The target is a *Streptomyces* protein of peptidase inhibitor family I36.

Target sequence: MAAPAASADTTRTKAQTFAAQVAAAGLSAGEATAVQAKVDRYIDELGGTQTSANRIAFDGGQLIVALPGEKYARDLGAAKSDISIQSPSQCHSKFFCGWKGTYYTGDFWERSACNKYHEIPNGWNSGGSWWNNQTNGTVARMYNKSYRLVYQTPPAGQDSFDPAGDWGPVWYVKAC

Starting minibinder: GLEQRIAEIQATIASLQQQIEALEEKVARLEKQFGKGSPPVKVVLAQLYDKYRQLFTSKRELEATKQALRRQQQ

Folding the sequences together gives this model.
């Protein structure tokens, strides 16, 4: 007896999984293509694994691409009741968190590994916002492309955030 | 208990988010009317910053309370 062939019903491809999320979100074909292109570009630059139509997982972090026409990044793979439209809720405890736009809008990115120069994503050239949600007392440091310190945050738990920052001079963040 | 405290913090966060949205709209309106950096805009930006501070404090409290609940249930 030949082994049954894997069918679409028994083995779900990434494309099938993400197609359902795209459809549920009401994205046009053009919008879906644009989101996938952004995901692909972020992966080419930063690495990581795509885990939803608009989410990339890193070792100790994630990036969520905001949908066209929406102010806040939300993970299309997340359960309905766990809605990331309550920005900055995407930011997990123990992470340094950044958003492409001011006031916690646009693409979302977070990292936690200490003593590592985490690259700021390409295209984050002006504006922006951040929240240092790490363990109380932890300081994050921001560096230019020559690895010179350009900003040191207040300690986590002590007004360590900026809703209207500027990613322009920042190439790297050391979370701690 | 801790479940009720979590619900109270979540309600506070929802209220703060609504207030922040309103203040952001007010900043945009006042910037159009008086220009960026004008005294009326600076007053509202200070209020907005204070609301973000309250929001982040509440979100950190929420996470701590959720962690406490998980420990209680072990």
């Amino acid at each position: 007896m030949a082994a049954p062939a894997a069918s679409a019903d028994t083995t779900r491809t990434k494309a099938q999984t993400f197609a359902a999320q795209v459809a549920a979100a009401g994205l046009s074909a053009g919008e879906a293509t644009a989101v996938q292109a952004k995901v692909d570009r972020y992966i080419d630059e930063l690495g990581g694994t795509q885990t939803s139509a608009n989410r990339i997982a890193f070792d100790g972090g994630q990036l969520i691409v905001a949908l066209p026409g929406e102010k806040y990044a939300r993970d299309l793979g997340a359960a309905k009741s766990d809605i990331s439209i309550q920005s900055p809720s995407q930011c997990h405890s123990k992470f340094f968190c950044g958003w492409k736009g001011t006031y916690y809008t646009g693409d979302f990115w977070e990292r936690s590994a200490c003593n590592k120069y985490h690259e700021i994503p390409n295209g984050w050239n002006s504006g922006g916002s951040w929240w240092n949600n790490q363990t109380n007392g932890t300081v994050a440091r921001m560096y230019n492309k020559s690895y010179r310190l350009v900003y040191q945050t207040p300690p986590a738990g002590q007004d360590s955030f900026d809703p209207a920052g500027d990613w322009g001079p920042v190439w790297y963040v050391k979370a701690c | 208990g801790l479940e009720q405290r979590i619900a109270e913090i979540q309600a506070t966060i929802a209220s703060l988010q609504q207030q922040i949205e309103a203040l952001e709209e007010k900043v945009a309106r006042l910037e159009k009317q008086f220009g960026k950096g004008s005294p009326p805009v600076k007053v509202v930006l200070a209020q907005l910053y204070d609301k973000y501070r309250q929001l982040f404090t509440s979100k950190r409290e929420l996470e701590a309370t959720k962690q406490a609940l998980r420990r209680q249930q072990q």

All structures and binding outcomes here are computed, and none has been tested by experiment.

Would you expect Phe56 to Ile to help this binder engage the target?

Result: No, it should greatly hinder engagement. Phe56, on the binder's second helix, rests against target Pro88, Tyr104, Trp131 and Phe161. With Ile, no reliable binding pose emerges, perhaps because a short, branched side chain cannot span this aromatic patch. The starting design remains the parent, the best so far and the basis for the next candidate.

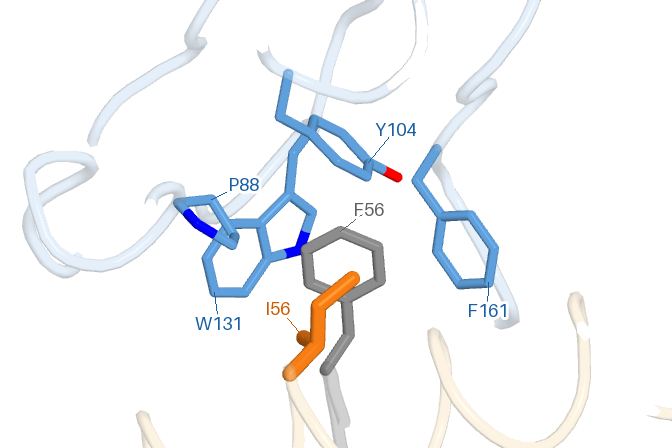
Phe56 to Ile, with the old side chain gray, the new one orange, and target Pro88, Tyr104, Trp131 and Phe161 blue. Dashes in these pictures mark polar contacts in a single prediction; the discussion ignores those that don't recur across predictions.

What's the verdict on Tyr52 to Met?

Result: Unfavourable, with much weaker predicted binding. One turn from Phe56, binder Tyr52 meets target Tyr103, Tyr104, Phe161 and Pro163. The Met candidate cannot be placed with confidence, suggesting that a flexible chain is a poor stand-in for a ring here.

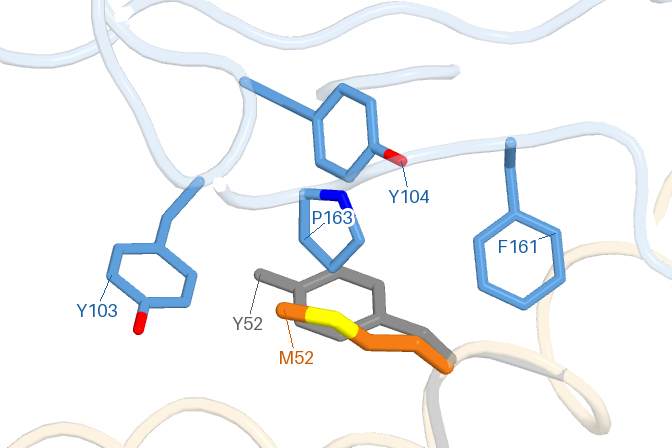
Tyr52 to Met, overlaid on the parent's pose beside target Tyr103, Tyr104, Phe161 and Pro163.

Suppose Tyr49 to Asn and Tyr52 to Met were both present. Would this become a poorer binder?

Result: Yes, it is predicted to be far poorer. The parent's Tyr49 lies against target Phe161 and Pro163, beside binder Tyr52, and without both rings the pose is uncertain. Met52 is very damaging alone, so Asn49's share is unknown.

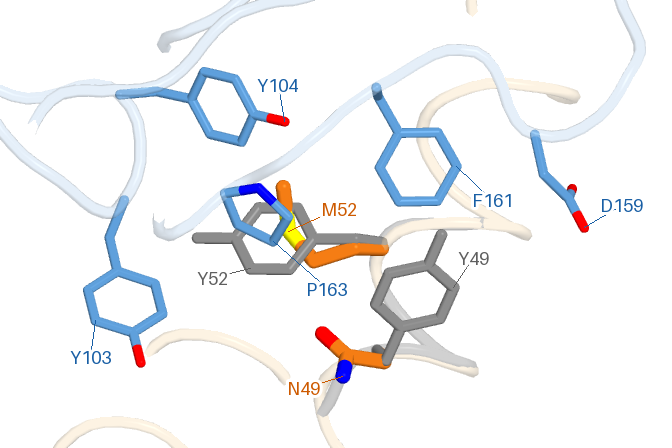
Tyr49 to Asn and Tyr52 to Met on the parent's pose, with target Tyr103, Tyr104, Phe161 and Pro163.

Is Arg60 to Leu something I'd regret ordering?

Result: Probably; modelled binding gets much worse. Binder Arg60 leans on target Trp131 and hydrogen bonds to Asn133, Asn136 and the Gln134 backbone. Leu only grazes target Asn133 and Gly157, and binder Lys59 loses its hydrogen bond to target Ser89. This polar loop seems ill suited to a hydrocarbon side chain.

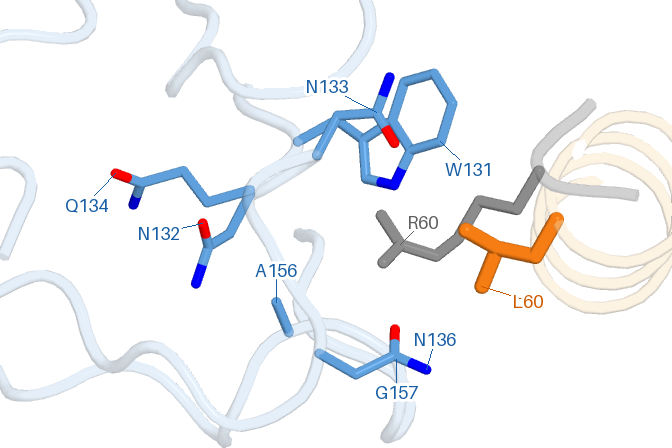
Arg60 to Leu beside target Trp131, Asn133, Gln134, Asn136 and Gly157.

Verdict on Leu45 to Glu?

Result: Beneficial for predicted binding, so this candidate becomes the parent. Both side chains, on the second helix, merely brush target Tyr103, while binder Tyr52 loses contact with target Phe161. The contacts do not explain the gain.

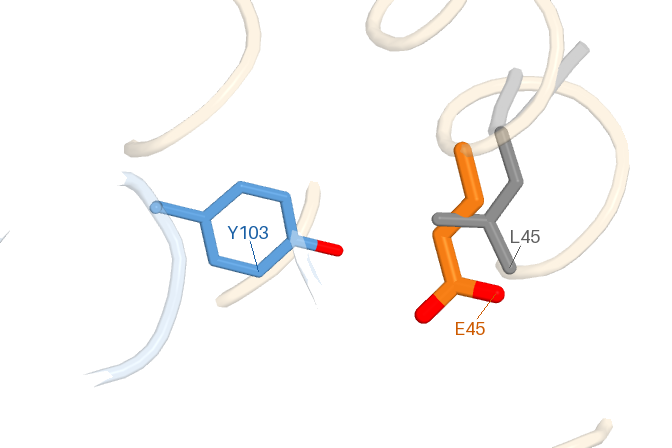
Leu45 to Glu near target Tyr103.

Would you expect Arg60 to Pro to help engagement?

Result: No, it should hinder it. Pro still touches target Trp131 but makes none of Arg's hydrogen bonds to the neighbouring loop. Lacking a backbone NH, it may also strain the binder's helix.

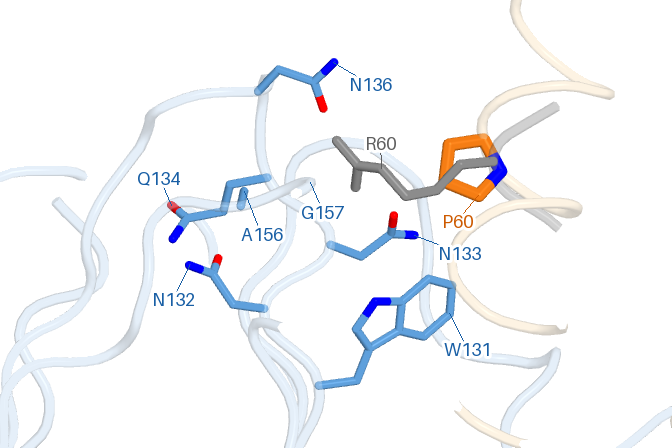
Arg60 to Pro beside target Trp131, Asn133, Gln134 and Asn136.

What's the verdict on Phe56 to Met together with Arg60 to Ile?

Result: Unfavourable, with weaker computed binding. Met56 keeps Phe's partners, whereas Ile60 meets target Trp131 and Phe161 without the loop hydrogen bonds. The binder shifts: its Tyr49 trades target Phe161 for Asp162 and Ala164, and its Arg53 and Leu55 stop resting on target Asp159 and Pro88, respectively. Neither substitution can be blamed alone.

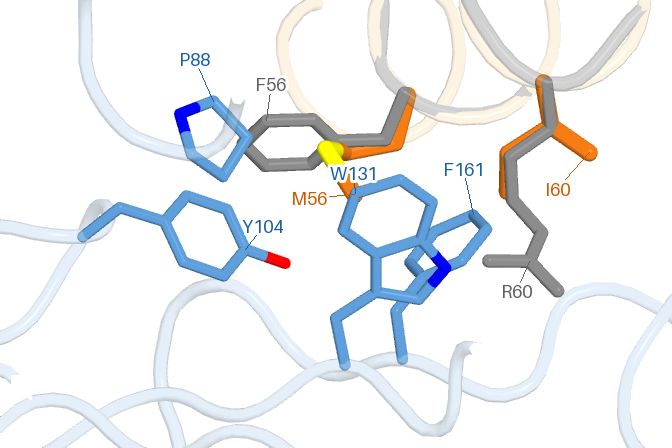
Phe56 to Met and Arg60 to Ile, with the parent overlaid on the new pose near target Pro88, Tyr104, Trp131 and Phe161.

Suppose Lys59 to Leu were present. Would the binder be poorer?

Result: No, it is predicted to be better, and Leu59 is carried forward. Leu gives up the hydrogen bond to target Ser89 but stays against Ser89 and Trp131. It may cover that surface without the cost of partly burying a charge.

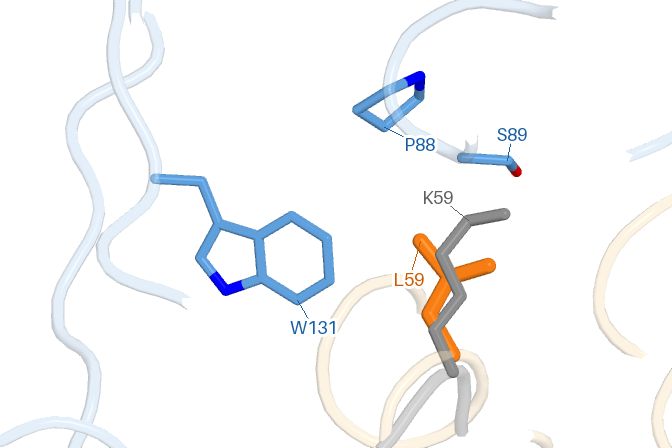
Lys59 to Leu with target Pro88, Ser89 and Trp131.

Would I regret ordering Leu48 to Tyr?

Result: Probably; predicted binding gets worse. Either residue contacts target Tyr103 from the second helix, and binder Glu24 even gains a salt bridge to target Lys71 and a hydrogen bond to Tyr72. These contacts leave the decline unexplained.

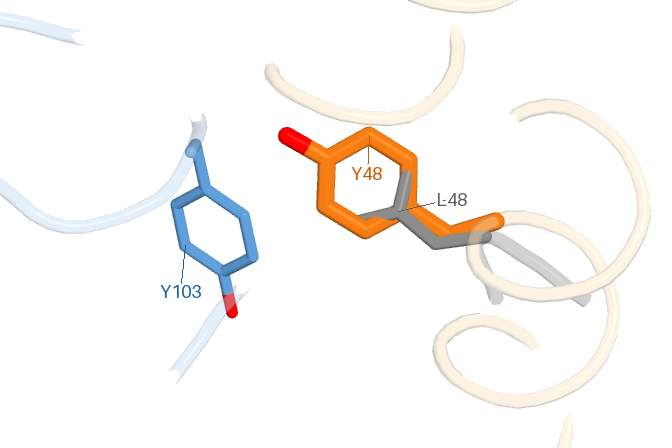
Leu48 to Tyr next to target Tyr103.

Verdict on Glu45 to Leu combined with Phe56 to Arg?

Result: Highly detrimental to modelled binding. Leu45 makes no lasting contact. Arg56 keeps only target Trp131 from the aromatic patch and hydrogen bonds to Asn133, Gln134 and Asn136 instead. The pose moves, parting binder Arg53 from target Asp159 and Phe161, and binder Arg60 from target Trp131. Losing the ring plausibly hurts, but this candidate also undoes a helpful substitution.

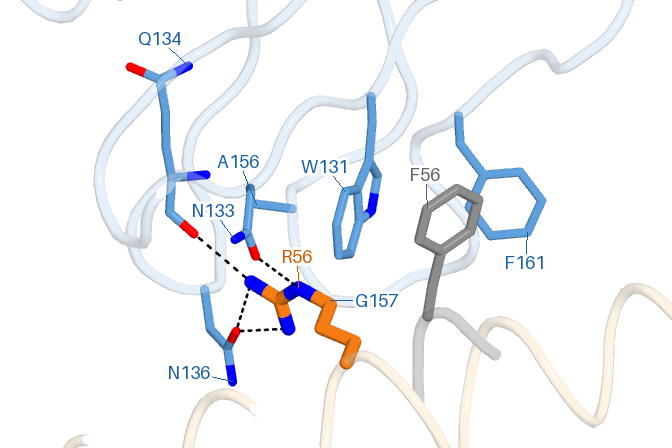
Phe56 to Arg with target Trp131, Asn133, Gln134, Asn136 and Phe161.

Would you expect Glu24 to Leu plus Val27 to Lys to help engagement?

Result: Yes, they should help, and both join the parent. On the first helix, Leu24 keeps contact with target Tyr103, and Lys27 settles against that residue, which Val hardly reaches. Binder Glu21 gains a salt bridge to target Lys71 and a hydrogen bond to Tyr72. Fuller cover of Tyr103 and these polar links may both contribute, though neither substitution is tested alone.

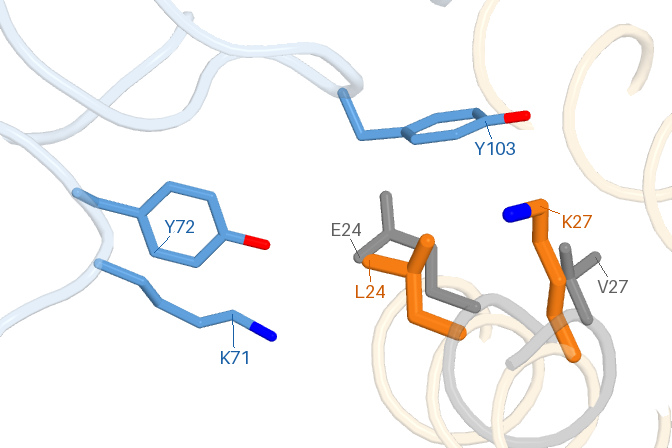
Glu24 to Leu and Val27 to Lys with target Lys71, Tyr72 and Tyr103.

What's the verdict on Glu45 to Tyr?

Result: Neutral. Predicted binding is about the same, so Glu45 stays. Tyr reaches target Tyr103 and Ala164, binder Lys27 hydrogen bonds to Tyr103, and binder Tyr52 regains target Phe161. However, binder Leu48 loses Tyr103, so the changes may offset one another.

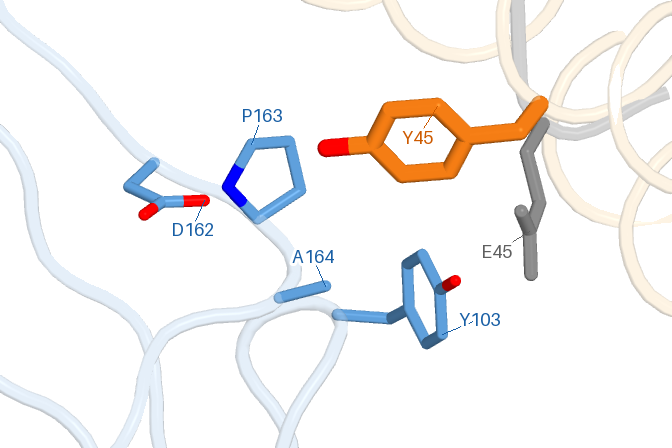
Glu45 to Tyr with target Tyr103, Asp162, Pro163 and Ala164.

Suppose Gln33 to Glu and Arg60 to Lys were present. Would the binder be poorer?

Result: No, it is expected to be about as good, and the parent stands. Position 33, on the first helix, has no stable target contact either way. Lys60, long and positive like Arg, keeps target Trp131 and the hydrogen bonds to Asn133 and the Gln134 backbone, losing the one to Asn136.

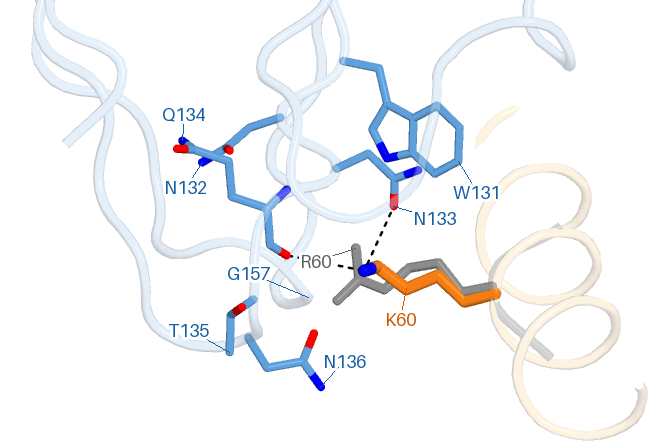
Arg60 to Lys beside target Trp131, Asn133, Gln134 and Asn136.

Is Gly1 to Asn with Gln10 to Glu something I'd regret ordering?

Result: Not really; computed binding is essentially unchanged. These positions, at the binder's tip and on its first helix, form no persistent target contacts before or after. Neither substitution is kept.

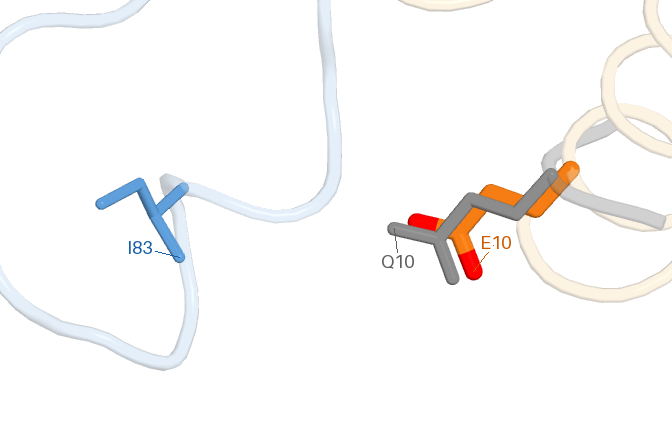
Gln10 to Glu, shown with target Ile83.

Verdict on Arg60 to Asn?

Result: Neutral for predicted binding, and Arg60 stays. Asn touches target Trp131 without the loop hydrogen bonds, so these appear dispensable in this parent. Polarity may matter more than any particular bond, although Leu, Pro and Ile are each tested in earlier parents.

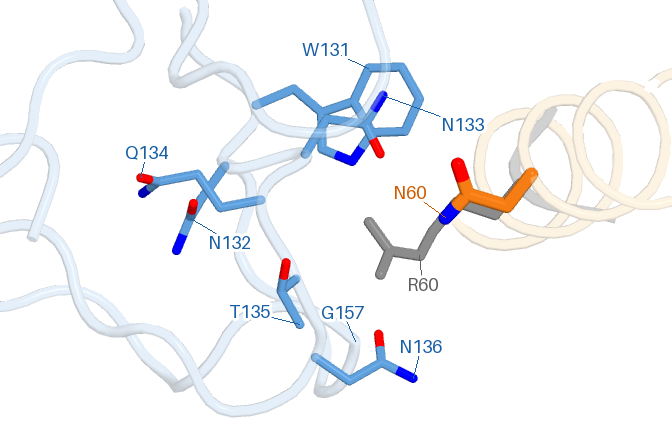
Arg60 to Asn beside target Trp131, Asn133, Gln134 and Asn136.

The best candidate overall carries Glu24 to Leu, Val27 to Lys, Leu45 to Glu and Lys59 to Leu. It has a confidently modelled interface and is predicted to bind far better than the start.

Final sequence: GLEQRIAEIQATIASLQQQIEALLEKKARLEKQFGKGSPPVKVVEAQLYDKYRQLFTSLRELEATKQALRRQQQ

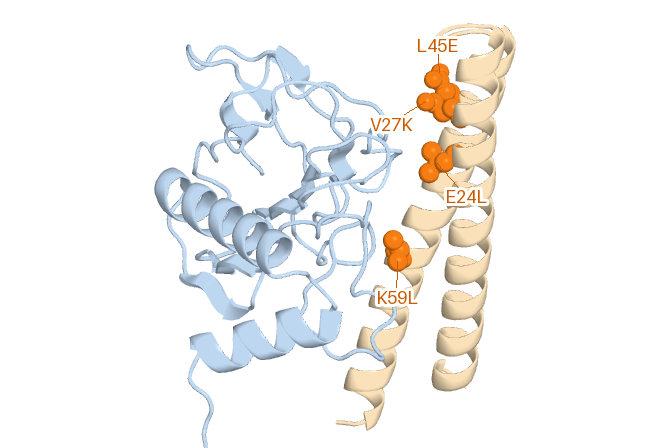
The final complex, with the target pale blue, the binder pale orange and side chains that differ from the start as orange spheres.

For this target, the predictions favour aromatic rings at binder positions 52 and 56, facing the patch formed by target Pro88, Tyr103, Tyr104, Trp131, Phe161 and Pro163. Binder Tyr49 and Leu55 flank them, and Arg53 pairs with target Asp159. Leu is preferred to Lys at binder position 59, and Glu to Leu at 45, where Tyr does about as well as Glu. Binder Leu24 and Lys27 are favoured together against target Tyr103, with binder Glu21 reaching target Lys71 and Tyr72. Position 60 fares best with a polar side chain, whether Arg, Lys or Asn. The predictions argue against removing either central ring, enlarging Leu48 to Tyr, or placing Leu or Pro at 60.